Scientist: The target is an ArnR1-like winged helix-turn-helix domain-containing protein from a Candidatus Woesearchaeota archaeon.

Target sequence: MKEAFKATILEFLLKKNCIGGAHTPLDRVKSCIELHSKQDKKEFEQALDELVKENWVISASKRTGKGTDTHLSLNPRTLNQISEYLRTH

Starting minibinder: SSSEYNSIRNVVDLKVEQYYEENGGKADKEEIIKFGKKVIDSILKNLGIDSPELKEEVIKMVKEFAKERS

Predicted starting complex, target first:
């Protein structure tokens, strides 16, 4: 479910202290969450998209020779909102 | 800076509470404080904050958390 994936993404980033200038690759987040079904992957992408739109997660894309690497971190300006969300979910 | 303190305090509180619950409510005071200090150091580094006063205030909160559960 999308709300469960929002909490899971935020918990993962918080556990790794990916806040501000500290990032982690999106592929690592996906690997650790273990998205097995097509529906799970869709709901994950929707959850991540919502977190970025809300400015809770910063998504930075870097071009490589073979594609684009996306990195995620928690936005320090919204840490209070993130914390409150996690306490209630 | 008051807003920074509140944000950092809130996040550290959440992380030490989760640590305590993940250990089945059995982590002793010294382990909670050790964990909390590591978290505080990591977060302040990631935010580029070099404020001994802010660090001590958040450590004080972690010590209170640990005292209440020991």
């Amino acid at each position: 479910m999308k709300e469960a994936f929002k909490a899971t993404i935020l918990e993962f980033l918080l556990k790794k202290n990916c806040i501000g200038g500290a990032h982690t690759p999106l592929d690592r987040v996906k690997s650790c969450i273990e998205l097995h079904s097509k529906q799970d992957k869709k709901e994950f992408e929707q959850a991540l998209d919502e977190l970025v739109k809300e400015n809770w997660v910063i998504s930075a894309s870097k071009r490589t020779g073979k594609g684009t690497d996306t990195h995620l971190s928690l936005n320090p300006r919204t840490l209070n909102q993130i914390s409150e969300y996690l306490r209630t979910h | 800076s008051s807003s920074e303190y509140n944000s950092i305090r809130n996040v550290v509180d959440l992380k030490v509470e989760q640590y305590y619950e993940e250990n089945g409510g059995k982590a002793d005071k010294e382990e909670i404080i050790k964990f909390g200090k590591k978290v505080i150091d990591s977060i302040l580094k990631n935010l580029g904050i070099d404020s001994p006063e802010l660090k001590e205030e958040v450590i004080k909160m972690v010590k209170e958390f640990a005292k209440e559960r020991s």

Colleague: All the structures and effects on binding here are computed predictions, not laboratory measurements.

Scientist: The first trial is p.Asp13Leu, in the binder's first helix. What does the aspartate do, and what happens without it?

Colleague: It forms a salt bridge with target Arg87. Predicted affinity falls, and the starting design remains the reference. The mutant has no reliable placement on the target, plausibly because leucine cannot pair with arginine's positive charge.

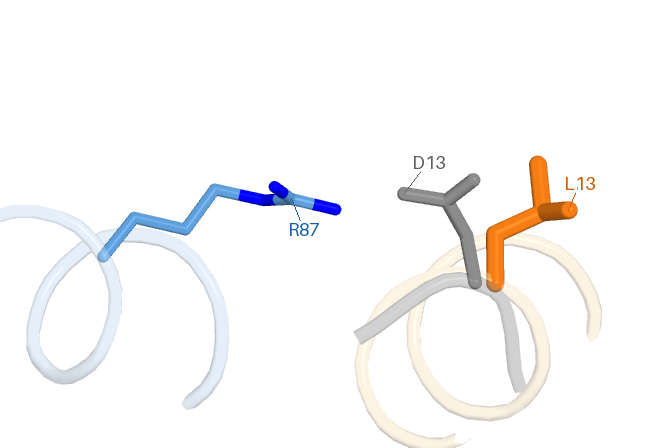
Close-up of p.Asp13Leu with target Arg87, showing the old side chain in gray, the new one in orange and the target in blue. Dashes in these pictures mark polar contacts in a single prediction; the text goes by what most predictions agree on, which may be fewer bonds.

Scientist: What about p.Ser42Leu, in the second helix, where the serine hydrogen-bonds to target Asn17?

Colleague: Computed binding goes down, and again the binder's position is uncertain. A branched, oily side chain may sit poorly beside that polar loop residue.

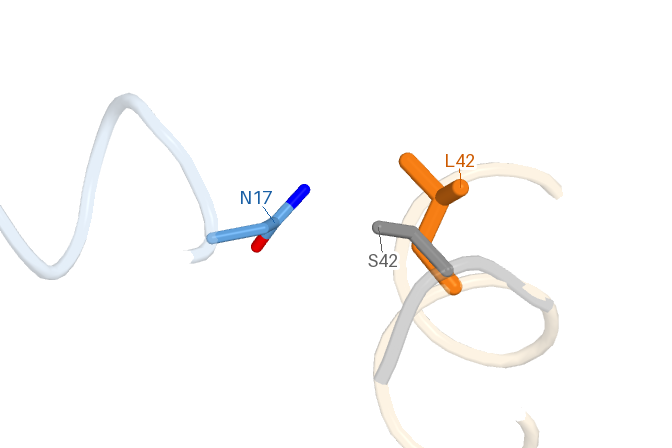
Close-up of p.Ser42Leu with target Asn17.

Scientist: Next is p.Leu14Phe + p.Ile43Leu. Binder Leu14 rests against the target's Leu14, Leu86 and Arg87, and binder Ile43 against its Ile19.

Colleague: The pair is predicted to impair binding severely, and no convincing complex emerges. Both sites stay hydrophobic, so shape is a likely problem, though this trial cannot divide the blame.

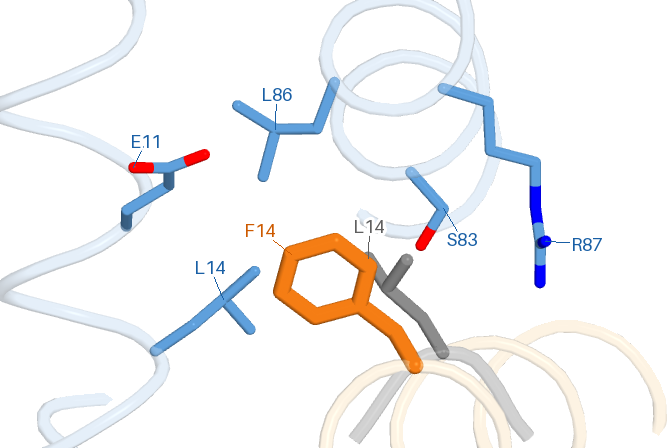
Close-up of p.Leu14Phe with target Glu11, Leu14, Ser83, Leu86 and Arg87.

Scientist: Binder Gln18, on the first helix, hydrogen-bonds to target Glu11. How does p.Gln18Arg fare?

Colleague: Predicted affinity rises sharply, making this the reference. Arg18 forms a salt bridge with Glu11 and a hydrogen bond to the backbone of target Leu86. Its long, positively charged side chain seems suited to engaging an acid and a backbone carbonyl together.

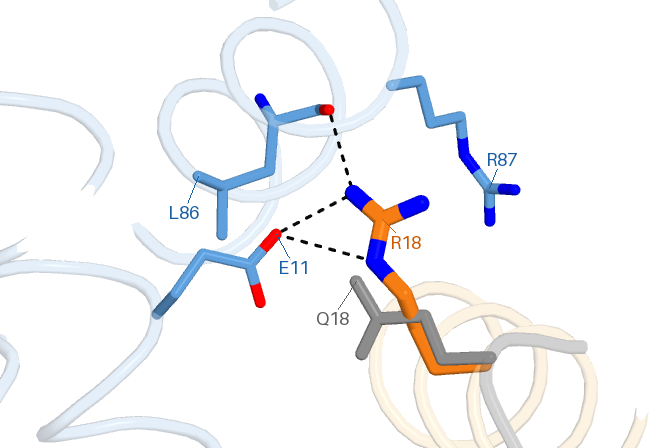
Close-up of p.Gln18Arg with target Glu11, Leu86 and Arg87.

Scientist: Then p.Asp13Glu + p.Lys15Gly? Asp13 pairs with target Arg87, while binder Lys15 lies against target Leu14 and hydrogen-bonds to its backbone and to target Asn17.

Colleague: That is expected to be a much weaker binder. Glu13 keeps the charge but finds no lasting partner, and Gly15 only grazes target Leu14. Binder Asn10 also loses its hydrogen bonds to target Asn80 and Arg87. Glycine removes packing surface and can loosen a helix, but the longer acid could be responsible too.

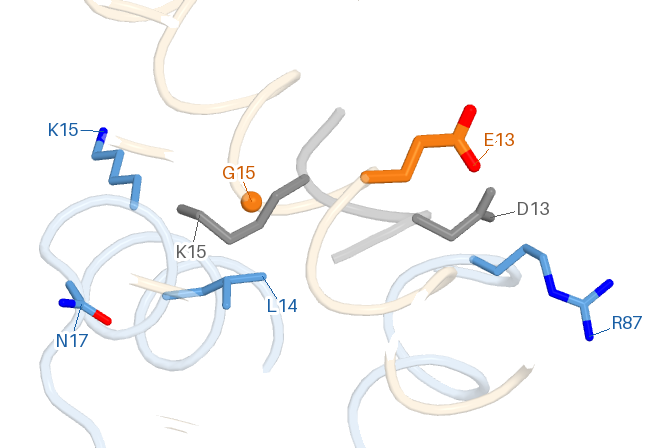
Close-up of p.Asp13Glu + p.Lys15Gly with target Leu14, Lys15, Asn17 and Arg87.

Scientist: Near the start of the first helix, Asn6 brushes target Asn80, and Ser7 now only skims target Pro76, Leu79 and Asn80. What comes of p.Asn6Ser + p.Ser7Gly?

Colleague: Computed binding goes up, and both mutations enter the reference. Ser6 hydrogen-bonds to Asn80, as do the backbones of binder Gly7 and Ser3. Binder Leu47 gains packing against target Ile19, although binder Asn10 gives up its bonds to target Arg87. Smaller residues probably let the helix approach Asn80 more closely, but neither mutation is tested alone.

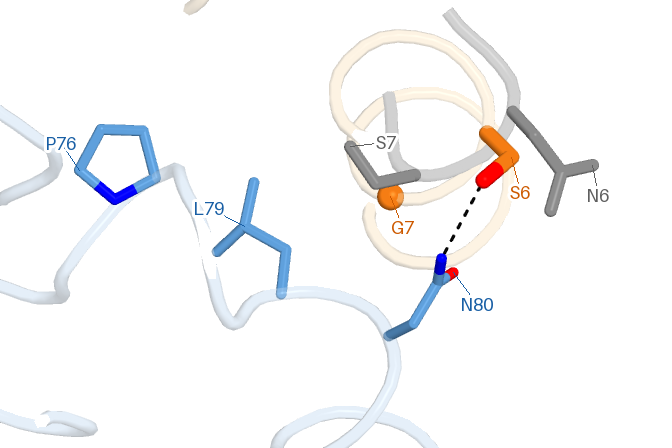
Close-up of p.Asn6Ser + p.Ser7Gly with target Pro76, Leu79 and Asn80.

Scientist: And p.Ile43Leu by itself, at the contact with target Ile19?

Colleague: It is predicted to impair binding. Leucine still sits against Ile19, so the contacts don't explain the result. The different branching may matter for the fit.

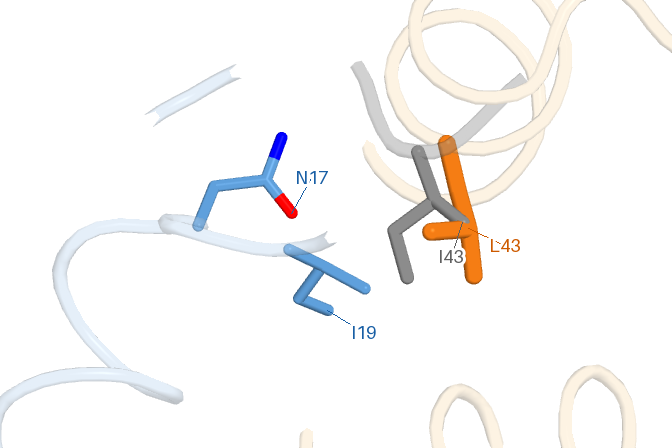
Close-up of p.Ile43Leu with target Asn17 and Ile19.

Scientist: Consider p.Arg18Phe + p.Asn46Thr. Arg18 holds target Glu11 and Leu86. Asn46, on the second helix, bonds to the backbone of target Asn17 and leans on target Ala22.

Colleague: Predicted affinity falls. Phe18 makes no persistent contact, and Thr46 is only loosely in touch with the target loop. Phenylalanine has no charge and threonine has less reach than asparagine, so either could account for it.

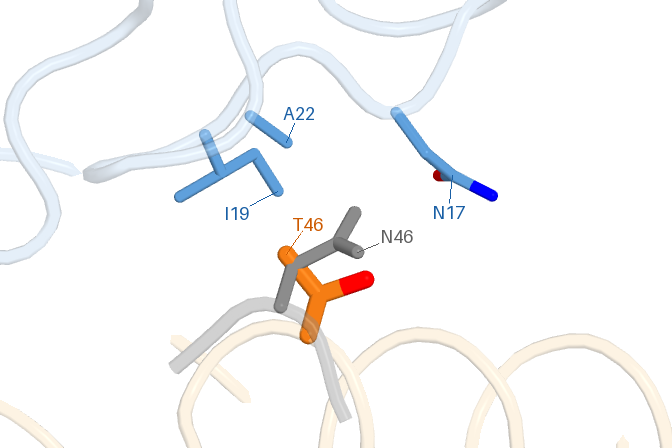
Close-up of p.Asn46Thr with target Asn17, Ile19 and Ala22.

Scientist: How about p.Lys15Tyr + p.Asn46Met? Here binder Lys15 contacts target Leu14, Lys15 and Asn17, and Asn46 has the same loop contacts.

Colleague: Computed binding drops steeply. Tyr15 preserves most of the lysine's interactions. Met46 still meets target Ala22 but lacks the hydrogen bond to Asn17's backbone, and binder Gly7 loses its bond to target Asn80. The missing polar contacts or the ring's bulk may be at fault.

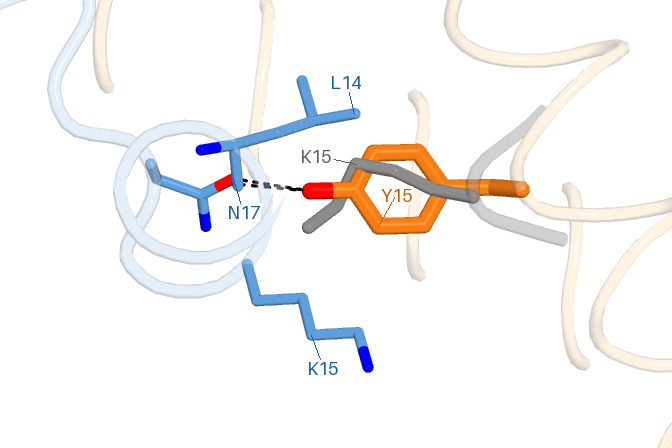
Close-up of p.Lys15Tyr with target Leu14, Lys15 and Asn17.

Scientist: Now p.Gly7Thr + p.Val11Tyr. Gly7 bonds to target Asn80 through its backbone, and Val11 nestles against target Leu14 and Leu79.

Colleague: A far weaker binder is expected. Thr7 packs against Leu79, and Tyr11 keeps valine's partners while reaching target Ile19 and Asn17. Yet binder positions 3, 6 and 7 lose their hydrogen bonds to Asn80, and binder Ser42 loses its bond to Asn17. The added bulk probably displaces the helix, so new contacts come at the expense of existing ones.

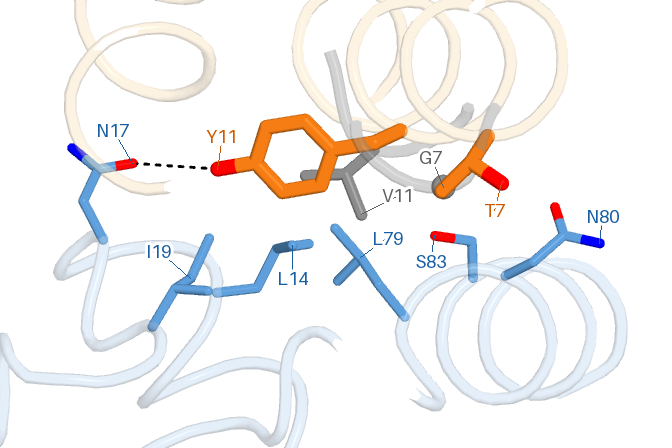
Close-up of p.Gly7Thr + p.Val11Tyr with target Leu14, Asn17, Ile19, Leu79, Asn80 and Ser83.

Scientist: What does p.Glu4Pro + p.Asn46Arg do? Glu4, early in the first helix, hardly reaches target Pro76, and Asn46 meets target Asn17 and Ala22.

Colleague: Predicted affinity falls a long way. Arg46 retains the loop contacts, while Pro4 has no stable partner. Binder Ser3 lets go of target Asn80, and binder Leu14 of target Ser83. Proline might distort the start of the helix, but the arginine cannot be ruled out.

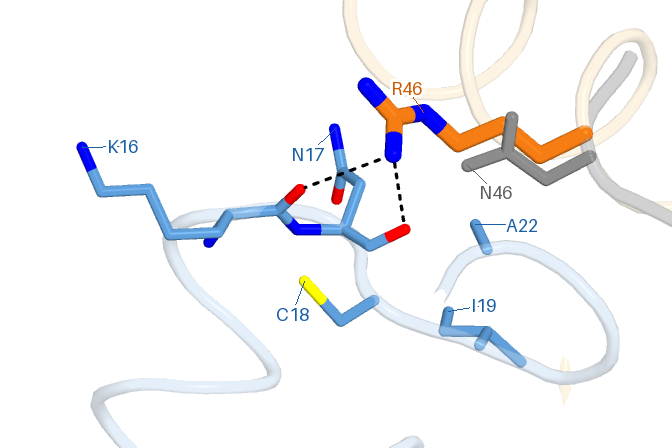
Close-up of p.Asn46Arg with target Lys16, Asn17, Cys18, Ile19 and Ala22.

Scientist: And p.Glu4Val + p.Lys15Leu? That changes the same glutamate near target Pro76, and the lysine contacting target Leu14, Lys15 and Asn17.

Colleague: This is predicted to improve binding, and it becomes the reference. Val4 packs against target Arg77. Leu15 gives up the lysine's hydrogen bonds but lies against target Leu14 and Lys15. Binder Glu22 gains a salt bridge to that target lysine, while binder Ile43 and Asn46 lose packing on target Ile19 and Ala22. Hydrophobic side chains can rest on the carbon stems of arginine and lysine, and removing a positive charge near target Lys15 may help. The two mutations share the credit.

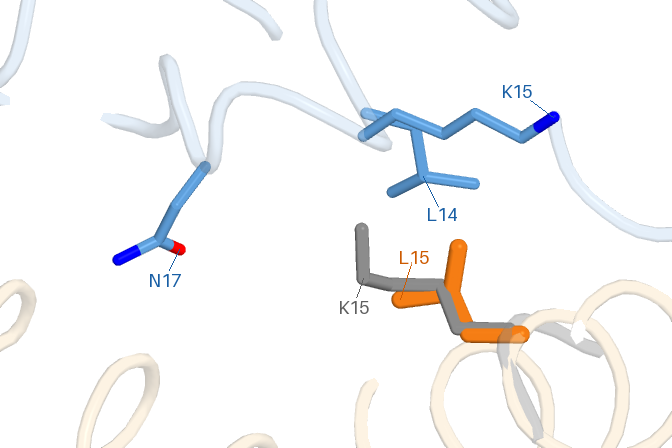
Close-up of p.Lys15Leu with target Leu14, Lys15 and Asn17.

Scientist: Does p.Arg69Asn matter? That arginine, in the third helix, has no regular contact with the target.

Colleague: Computed binding holds about steady, so the reference stands. Asparagine finds no partner either, as fits a position away from the interface.

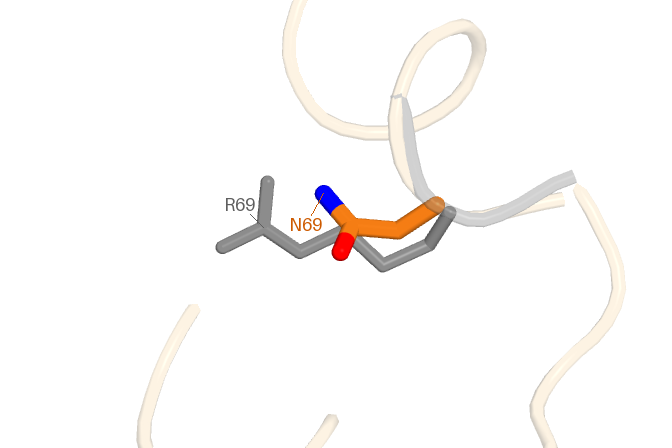
Close-up of p.Arg69Asn, with no target residue near enough to draw.

Scientist: Take p.Ser6Ala + p.Leu14Asn. Ser6 bonds to target Asn80, and binder Leu14 fits against target Ser83, Leu86 and Arg87.

Colleague: The pair is expected to be a much weaker binder. Both new residues make only glancing contact, and binder Ser3 loses its bond to Asn80. Alanine lacks the hydroxyl, and polar asparagine is a poor substitute on a hydrophobic patch, so both may contribute.

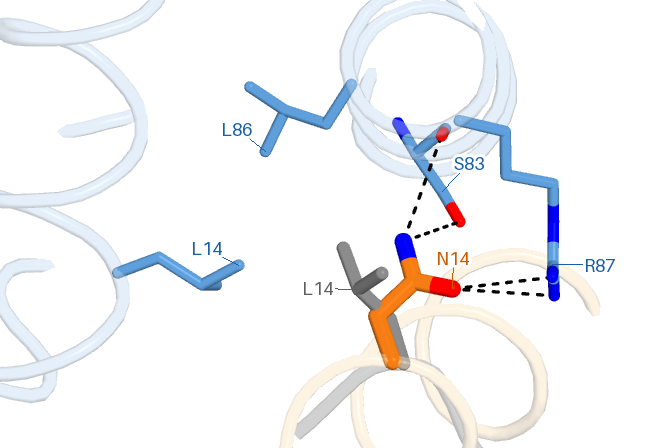
Close-up of p.Leu14Asn with target Leu14, Ser83, Leu86 and Arg87.

Scientist: What about p.Ser42Lys + p.Glu57Ala? Ser42 now bonds to target Asn17 through its backbone, and Glu57, in the third helix, has no steady partner.

Colleague: Predicted affinity barely moves, and neither mutation is kept. Lys42 preserves the bond, which needs no particular side chain, and Ala57 stays clear of the target. Binder Asn46 trades a hydrogen bond to the backbone of target Ile19 for packing on target Ala22.

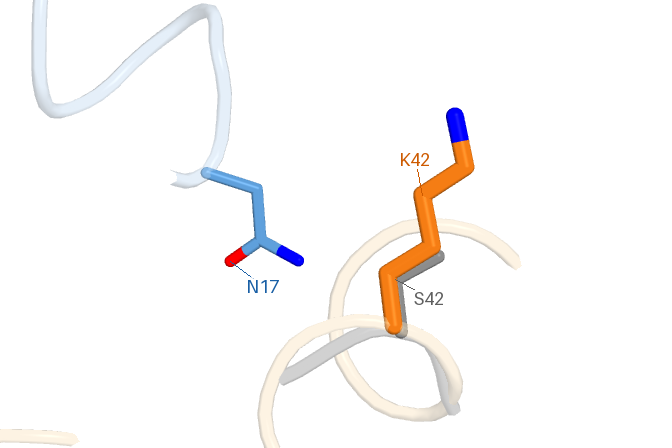
Close-up of p.Ser42Lys with target Asn17.

Scientist: Binder Ser51 sits in a loop, with no lasting target contact. What is the effect of p.Ser51Asp?

Colleague: It is predicted to leave binding about the same. The aspartate doesn't engage the target either, so its charge presumably matters little.

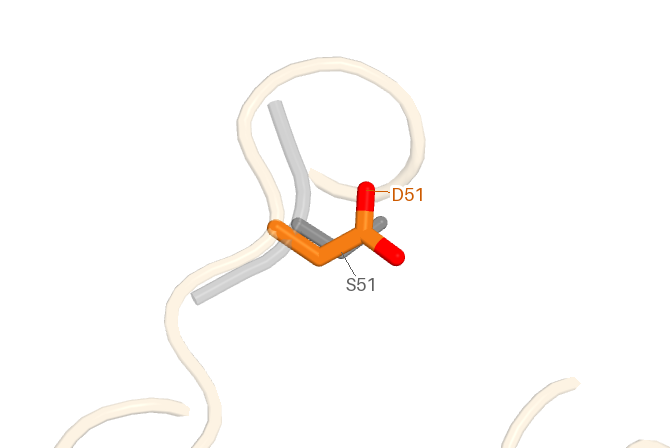
Close-up of p.Ser51Asp, with no target residue near enough to draw.

Scientist: And p.Glu22Asp, on the first helix? Glu22 pairs with target Lys15 but also lies near the like charge of target Glu11.

Colleague: Computed binding is essentially unchanged, and the glutamate stays. Asp22 keeps the salt bridge and avoids the close approach to Glu11, which suggests that repulsion costs little.

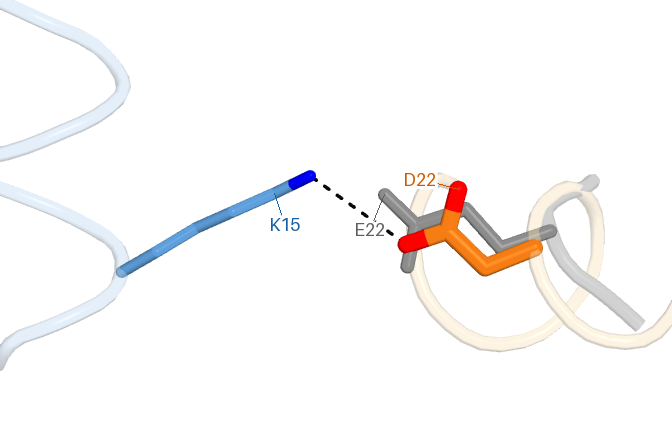
Close-up of p.Glu22Asp with target Lys15.

Scientist: Then p.Lys38Arg + p.Ser42Lys? Lys38, on the second helix, makes no consistent contact, and Ser42 has its backbone bond to target Asn17.

Colleague: The result is expected to be neither a stronger nor a weaker binder. Arg38 remains unengaged, Lys42 just brushes Asn17, and binder Asn46 loses its bond to target Ile19. These particular bonds appear dispensable.

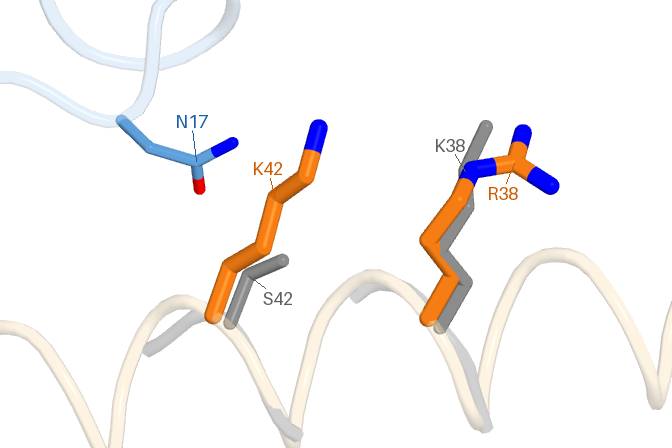
Close-up of p.Lys38Arg + p.Ser42Lys with target Asn17.

Scientist: What does p.Ser42Lys do alone, at that same contact with target Asn17?

Colleague: Predicted affinity stays about level, and the reference is retained. Lys42 packs against Asn17 instead of bonding to it, and binder Asn46 again loses its bond to target Ile19. The position may accept a flexible, polar residue more readily than leucine, though leucine was tried on an earlier reference.

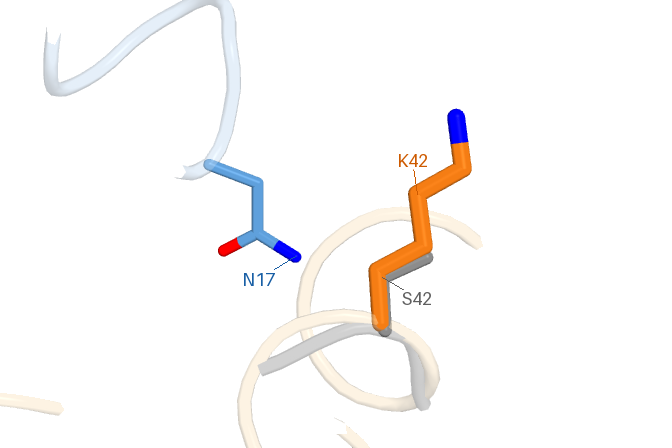
Close-up of p.Ser42Lys with target Asn17.

Scientist: Which design comes out best overall?

Colleague: The one carrying p.Glu4Val + p.Asn6Ser + p.Ser7Gly + p.Lys15Leu + p.Gln18Arg. Its interface is modelled confidently, and its predicted affinity is far above the starting design's.

Final sequence: SSSVYSGIRNVVDLLVERYYEENGGKADKEEIIKFGKKVIDSILKNLGIDSPELKEEVIKMVKEFAKERS

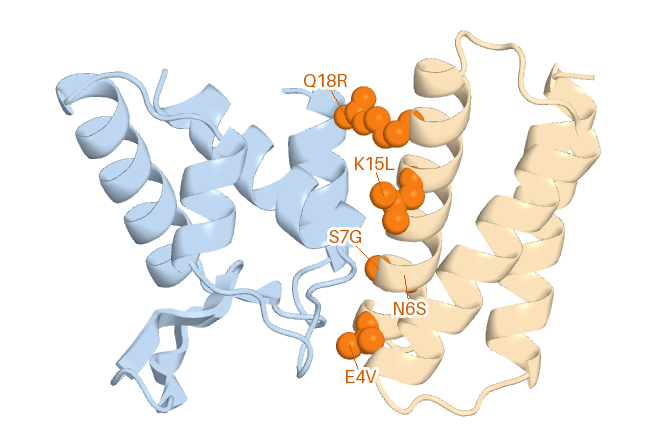
The whole final complex, with the target in pale blue, the binder in pale orange and side chains that differ from the start as orange spheres.

Scientist: So what does this target want from a binder?

Colleague: The predictions favor a first helix that combines close packing with well-placed charges. The clearest single gain is binder Arg18, reaching target Glu11 and the backbone of Leu86. Acids at binder positions 13 and 17 pair with target Arg87, and either acid at 22 suits target Lys15. Small residues at binder positions 6 and 7 join Ser3 and Asn10 in hydrogen bonding to target Asn80. Moderately sized hydrophobic residues at binder positions 4, 11, 14 and 15 cover target Arg77, Leu79, Leu14, Leu86 and the stem of Lys15.

On the binder's second helix, the predictions favor serine or lysine at 42, isoleucine at 43 and asparagine at 46 beside the target's Asn17 loop, with Leu47 against target Ile19 and Pro76. Binder positions 38, 51, 57 and 69 tolerate the changes tried. Avoid leucine at binder positions 13, 42 and 43. Be wary, too, of aromatic rings at 11, 14, 15 or 18, bulk at 7, proline at 4, asparagine at 14 and glycine at 15, although that evidence comes only from paired mutations.